The antibody Fv described here covered a largely helical surface near the N-terminus of a plasmid stabilisation system protein from Methanomicrobiales. Its light chain faced a stretch rich in lysine and arginine, while its heavy chain lay across a mixture of nonpolar and charged side chains. All structures and outcomes below were computed with a model and, though plausible, were not verified by experiment.

Target sequence: MRYTLIYSKRAQRKLKRLPEEAAARIVRALELLAEEEYPHLQVKRLTNLPLFSLRVGTHRVILAFEHRQLVIMAVALDHRKNAYDNL

Starting design: VH: QVQLVQSGAEVKKPGASVKVSCKASGYSLAYLAINWVRQAPGQGLEWMGDINLENGETQYDKKFQGRVTMTRDTSISTAYMELSRLRSDDTAVYYCARRYQLGVIRMSMDVWGQGTTVTVSS VL: DIQMTQSPSFLSASVGDRVTITCRASQGIDDDLAWYQQKPEKAPKRLIYAADTLQSGVPSRFSGSGSGTEFTLTISSLQPEDFATYYCQQDYSYPFTFGQGTKLEIK

The predicted pose of the binder on its target:
């Protein structure tokens, strides 16, 4: 089953400002996700929100499923500073 | 680093055609669109059209529709722009420029070729 | 087609001046706007993309702002190498039209 990818304006702005290789990896991962039979099984649900996340390299993509659309809400750097808080 | 190297200057008579090449080197050609922009002497920049190097899809400004053909040869990383039925007002410098395109997300042109001067005179 | 109108078309300024160039779109284009600098007999060079994002390697005296229909390019302290022609371009919808250009010359 295919989903149509829809990028929010916020997600588009972020992707335009990333290094080319990182942005391409993220877009490719999302295109592959949209072609999955059960894409919601490939992503992590956010607590108490109707939103999901997908990690791609050092970035996290926040997304939603709306009918036949995979809506990309945001792209953010996965915060590495918290890794030191767990020591 | 991406570089765009264009073919050399051309002198043509009215009614002829010109084909300008634009060879890309550097990065992977995935997600690349090559835009063609011309500039008549003393004038501003005029967008002519683009071609996606991965899938060959083209978009032309309607001013050039029917006279312009944009093609690519992926084996040598080269885009081409051919303009037919040349007129004296087609005298211009013709630039190719890379636009990085991520699916439906379009970027502006970050890398430009050196330009190809095309002179149309009788 | 989206019309892009720059003002002024010609600007005379001195080294050290603050310079502002405007670009107006005939319809909303979000932030899908780039600024280019062109020196005589050279290819254009991208300065700003996505309305306000500075191209790597471009001096920080250049800045862009705006969204929707009205955009500005600002040079905070004009340098001798900044005398050139400046173009805006929308990449919101085909055809990706340019403004008519602003020639910036030394006073």

Residues were numbered sequentially along each chain, not by an antibody scheme.

The first step made the light-chain change Asp32Pro in CDR-L1, where the aspartate formed salt bridges with target Lys9 and Lys16. The variant was predicted to bind worse than the starting design. It could not be placed reliably on the target, perhaps because proline removed the charge and constrained the loop.

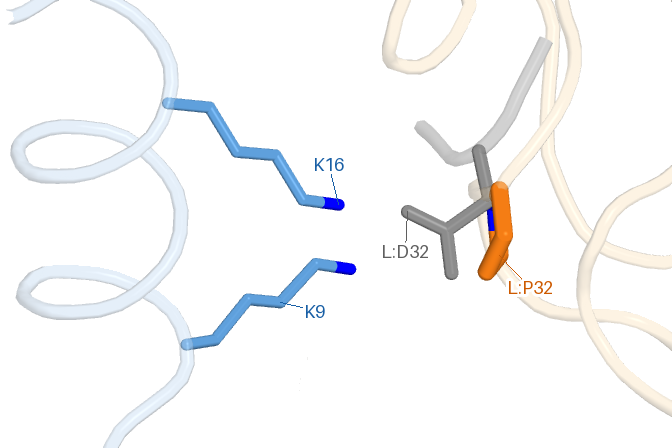
Light-chain Asp32Pro beside target Lys9 and Lys16, with the old side chain gray, the new one orange and target residues blue. Here and below, any dashes link polar atoms that lie close in one sampled model; the description keeps to bonds found in a majority of the models.

The same lysine-pairing aspartate was next replaced through light-chain Asp32Glu. This change was predicted to be deleterious, and the starting design was retained. No dependable binding mode emerged. Since the charge was preserved, the shorter reach of aspartate probably mattered.

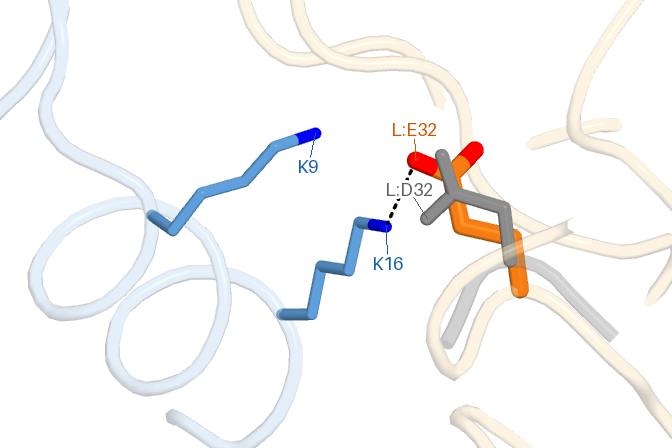
Light-chain Asp32Glu with target Lys9 and Lys16.

Heavy-chain Arg106Trp altered a CDR-H3 residue that only grazed target Lys16. Binding was predicted to be worse than for the starting design. The variant's placement was uncertain, and so faint a contact did not explain the loss, although the bulky indole may have disturbed the loop.

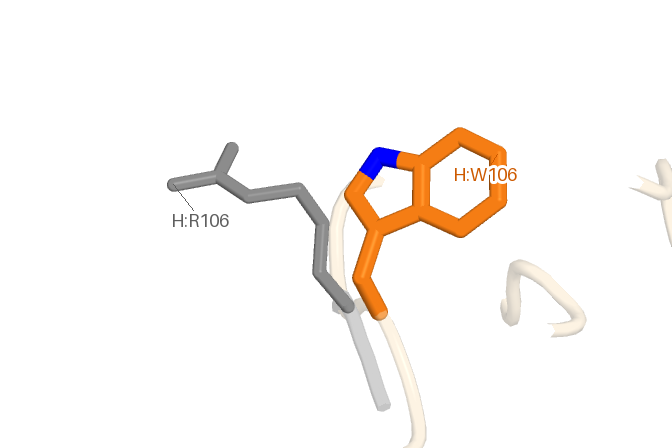
Heavy-chain Arg106Trp, with no target residue near enough to draw.

Light-chain Asp31Trp replaced a CDR-L1 aspartate that formed salt bridges with target Lys9 and Arg13 and rested against the latter. The change was predicted to be beneficial, and the variant became the running best. Tryptophan gave up both bridges but lay against target Arg13, a pairing that can offer broad packing and cation–π attraction. Elsewhere, the salt bridge to target Glu20 passed from heavy-chain Arg98 to light-chain Arg46, and heavy-chain Tyr31 traded contact with target Ala24 for target Glu31. The benefit may therefore have come partly from a resettled interface.

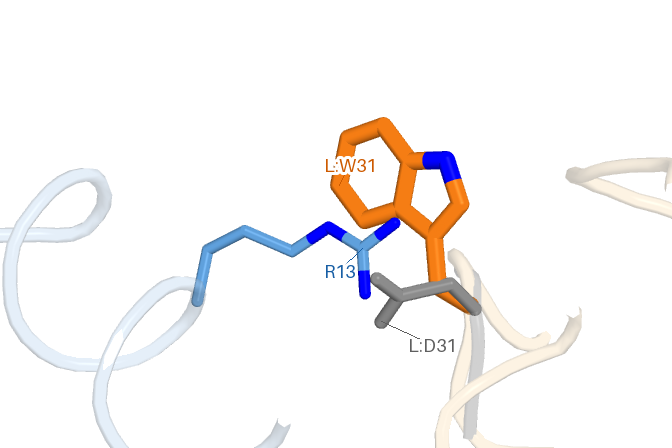
Light-chain Asp31Trp at target Arg13, with the old binder laid onto the new pose.

The following step, heavy-chain Met109Leu, concerned a CDR-H3 residue with no persistent target contact. It was predicted to be deleterious and was discarded. The complex could not be modelled with confidence, and the contacts gave no explanation, though the methionine may have supported the loop from within.

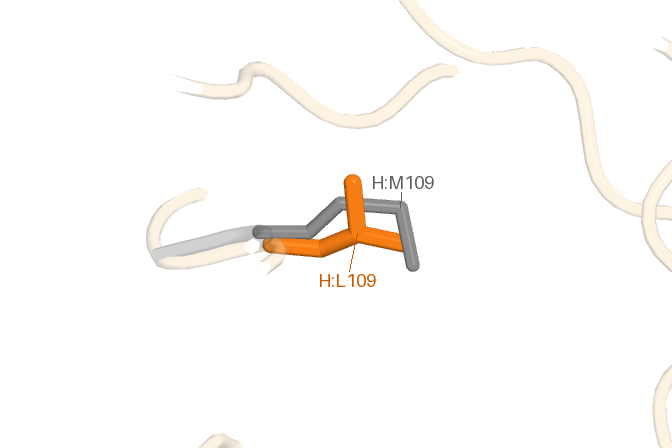
Heavy-chain Met109Leu laid onto the earlier pose, with no target residue in drawing range.

Heavy-chain Met107Asp, also in CDR-H3, exchanged a side chain that lay against target Lys16 and Glu20. The variant was predicted to bind far worse than the running best. It had no reliable placement. Aspartate probably sacrificed nonpolar packing while bringing a negative charge close to target Glu20.

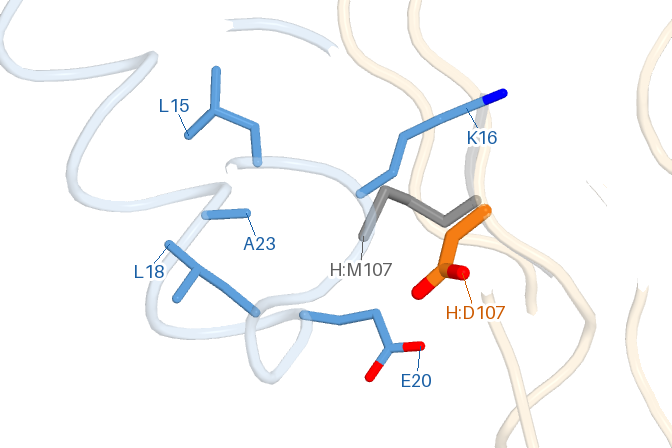
Heavy-chain Met107Asp laid onto the earlier pose, among target Leu15, Lys16, Leu18, Glu20 and Ala23.

In the same loop, heavy-chain Tyr100Glu replaced a ring resting on target Glu20 and Ala24. The predicted effect was strongly deleterious, and tyrosine was kept. New contacts could not be assigned, but loss of the aromatic surface and repulsion from target Glu20 were likely causes.

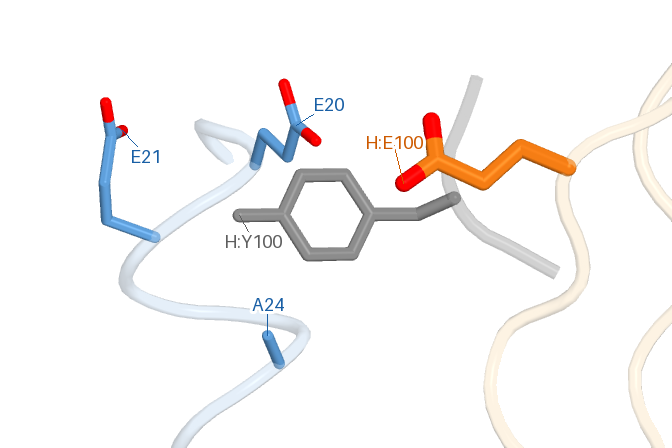
Heavy-chain Tyr100Glu with target Glu20, Glu21 and Ala24.

Light-chain Tyr49Glu changed a framework residue that leaned on target Arg17 and hydrogen-bonded to the backbone of target Leu18. Much worse binding was predicted, so the running best stood. The model settled on no trustworthy arrangement. A carboxylate cannot donate a hydrogen bond to a backbone carbonyl, and nearby target Glu20 may also have repelled it.

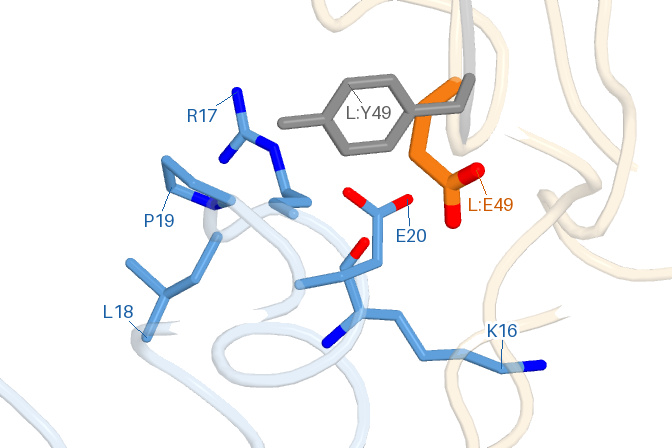
Light-chain Tyr49Glu laid onto the earlier pose, beside target Lys16 through Glu20.

Heavy-chain Tyr31Ser shortened a CDR-H1 side chain that touched target Arg28 and Glu31 and hydrogen-bonded to the latter. The change was predicted to be neutral and was not carried forward. Serine made no lasting contact, and the binder shifted, losing some CDR-H3 packing on target Glu20, Ala24 and Val27. In apparent compensation, heavy-chain Ser28 and Arg98 gained a hydrogen bond and a salt bridge, respectively, to target Glu20, and heavy-chain Leu29 met target Glu21.

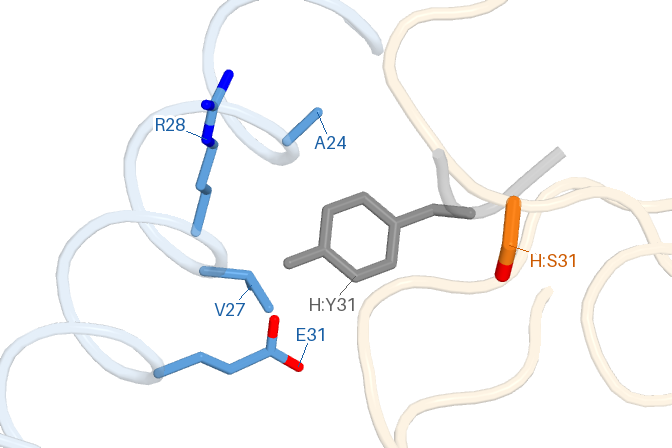
Heavy-chain Tyr31Ser with target Ala24, Val27, Arg28 and Glu31.

At the adjacent position, heavy-chain Ala30Arg replaced an alanine that had no regular contact with the target. This variant was predicted to bind far better and became the running best. The arginine lay against target Arg28 despite their like charges. Heavy-chain Tyr31 also gained packing on target Ala24 and Val27, and light-chain Asp91 formed a salt bridge with target Lys16. Arginines can stack on one another, and the added contacts presumably outweighed the repulsion.

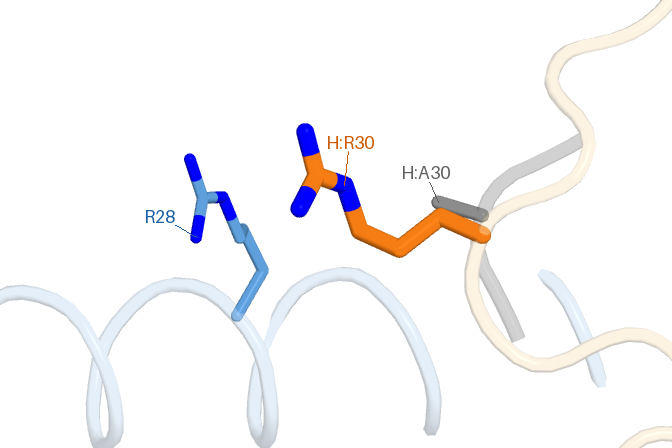
Heavy-chain Ala30Arg with target Arg28.

Light-chain Trp31Glu then put an acid in place of the indole resting on target Arg13. It was predicted to be strongly deleterious, and tryptophan stayed. No convincing complex was obtained, suggesting that in this design a complementary charge could not substitute for the ring's packing.

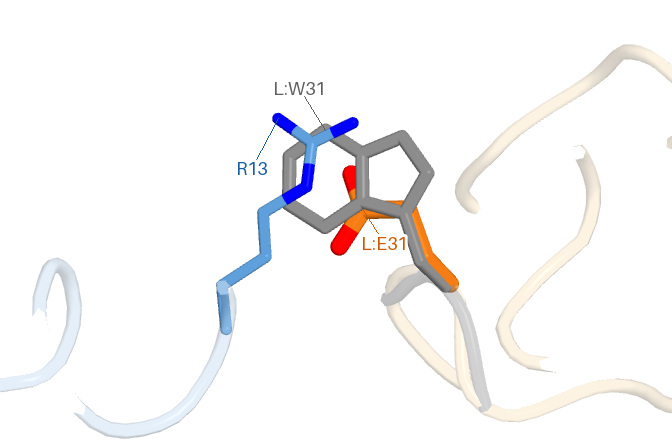
Light-chain Trp31Glu laid onto the earlier pose, beside target Arg13.

Light-chain Tyr49Lys revisited the framework tyrosine, which now touched target Arg17 and Leu18 and still hydrogen-bonded to the latter's backbone. The change was predicted to be beneficial and was added to the running best. Lysine kept the contact with target Arg17, hydrogen-bonded to the backbones of target Lys16 and Leu18, and formed a salt bridge with target Glu20, although light-chain Ala50 lost its packing on target Arg17. A site offering backbone carbonyls and a carboxylate would suit a positive hydrogen-bond donor, consistent with the opposite result for glutamate.

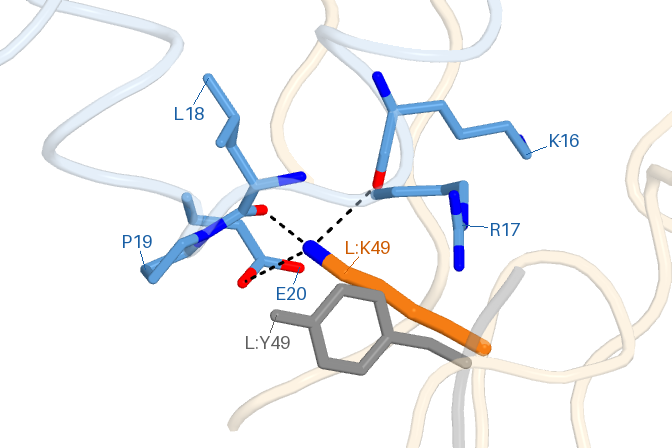
Light-chain Tyr49Lys with target Lys16 through Glu20.

Light-chain Trp31Glu was tried again in this background, where the tryptophan touched target Arg13 and Lys16. This time it was predicted to be neutral, and the running best was unchanged. Glutamate only brushed target Arg13 and Arg17. Some contacts with target Lys9 and Lys16 disappeared, while light-chain Ala50 gained packing and a backbone hydrogen bond with target Arg17. The two backgrounds differed only at light-chain position 49, so anchoring by that lysine probably made the tryptophan less necessary.

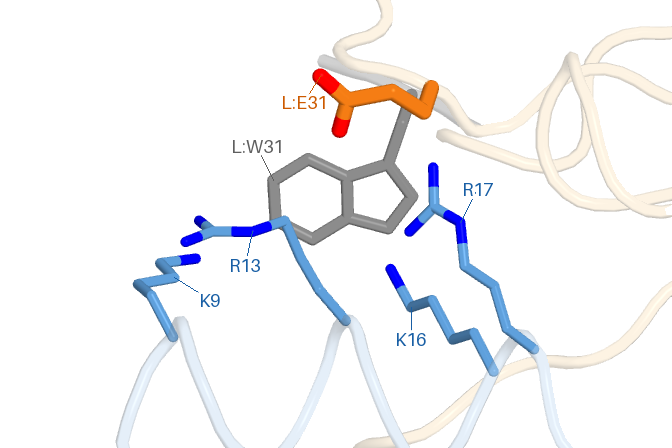
Light-chain Trp31Glu with target Lys9, Arg13, Lys16 and Arg17.

Heavy-chain Asn55Ser altered a CDR-H2 residue without sustained target contact. Predicted binding was about the same, and the change was not adopted. Serine did not engage the target either, which likely explained the indifference.

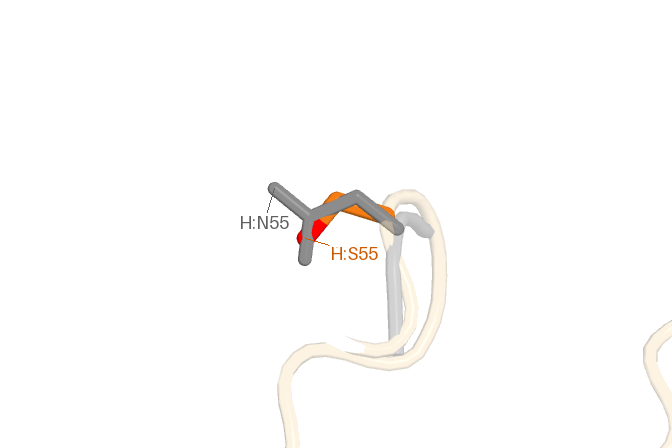
Heavy-chain Asn55Ser, with no target residue close enough to show.

Light-chain Phe96Trp enlarged a CDR-L3 ring that made no consistent contact with the target. It was predicted to be neutral, and phenylalanine was retained. Tryptophan likewise made none, and a new contact between heavy-chain Val104 and target Tyr7 apparently added little.

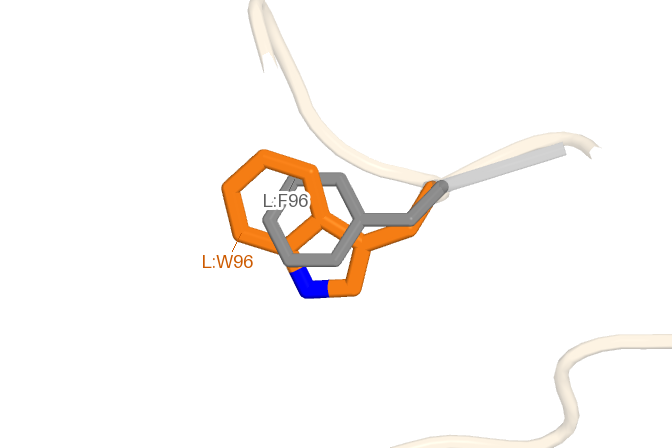
Light-chain Phe96Trp, with no target residue near enough to appear.

The best design overall carried heavy-chain Ala30Arg with light-chain Asp31Trp and Tyr49Lys. It was predicted to bind far better than the starting design, through a confidently modelled interface.

Final design: VH: QVQLVQSGAEVKKPGASVKVSCKASGYSLRYLAINWVRQAPGQGLEWMGDINLENGETQYDKKFQGRVTMTRDTSISTAYMELSRLRSDDTAVYYCARRYQLGVIRMSMDVWGQGTTVTVSS VL: DIQMTQSPSFLSASVGDRVTITCRASQGIDWDLAWYQQKPEKAPKRLIKAADTLQSGVPSRFSGSGSGTEFTLTISSLQPEDFATYYCQQDYSYPFTFGQGTKLEIK

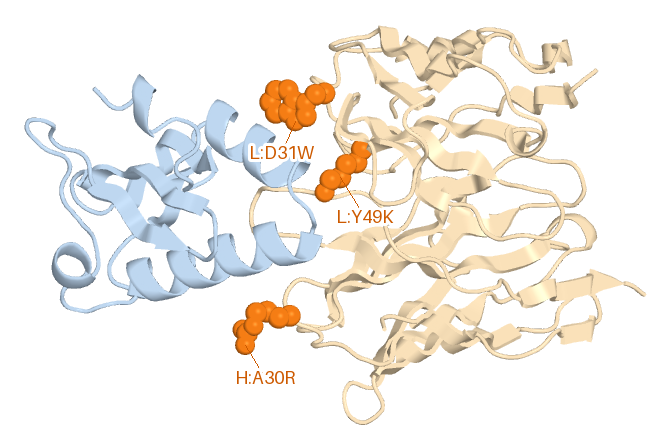
The final complex, with the target pale blue, the binder pale orange and side chains that differ from the start as orange spheres.

Taken together, the predictions favored a nonpolar and aromatic heavy-chain surface. Heavy-chain Ile105 covered target Tyr7, Gln12, Leu15 and Lys16, while heavy-chain Tyr100, Leu102 and Met107 together spanned target Lys16, Glu20, Ala23, Ala24 and Val27. Arginine was preferred to alanine at heavy-chain position 30, against target Arg28, whereas the neighboring tyrosine was replaceable. Along the target's basic stretch, light-chain Asp30, Asp32, Asp52 and Asp91 supplied salt bridges, and tryptophan at light-chain position 31 suited target Arg13. Its advantage over glutamate disappeared once light-chain position 49 held the favored lysine, which engaged the target backbone and joined light-chain Arg46 in pairing with target Glu20. The predictions disfavored acids near that glutamate, at heavy-chain positions 100 and 107 or light-chain position 49. They also argued against replacing light-chain Asp32, even with glutamate, and against treating heavy-chain Arg106 and Met109 as free to vary merely because they touched little of the target.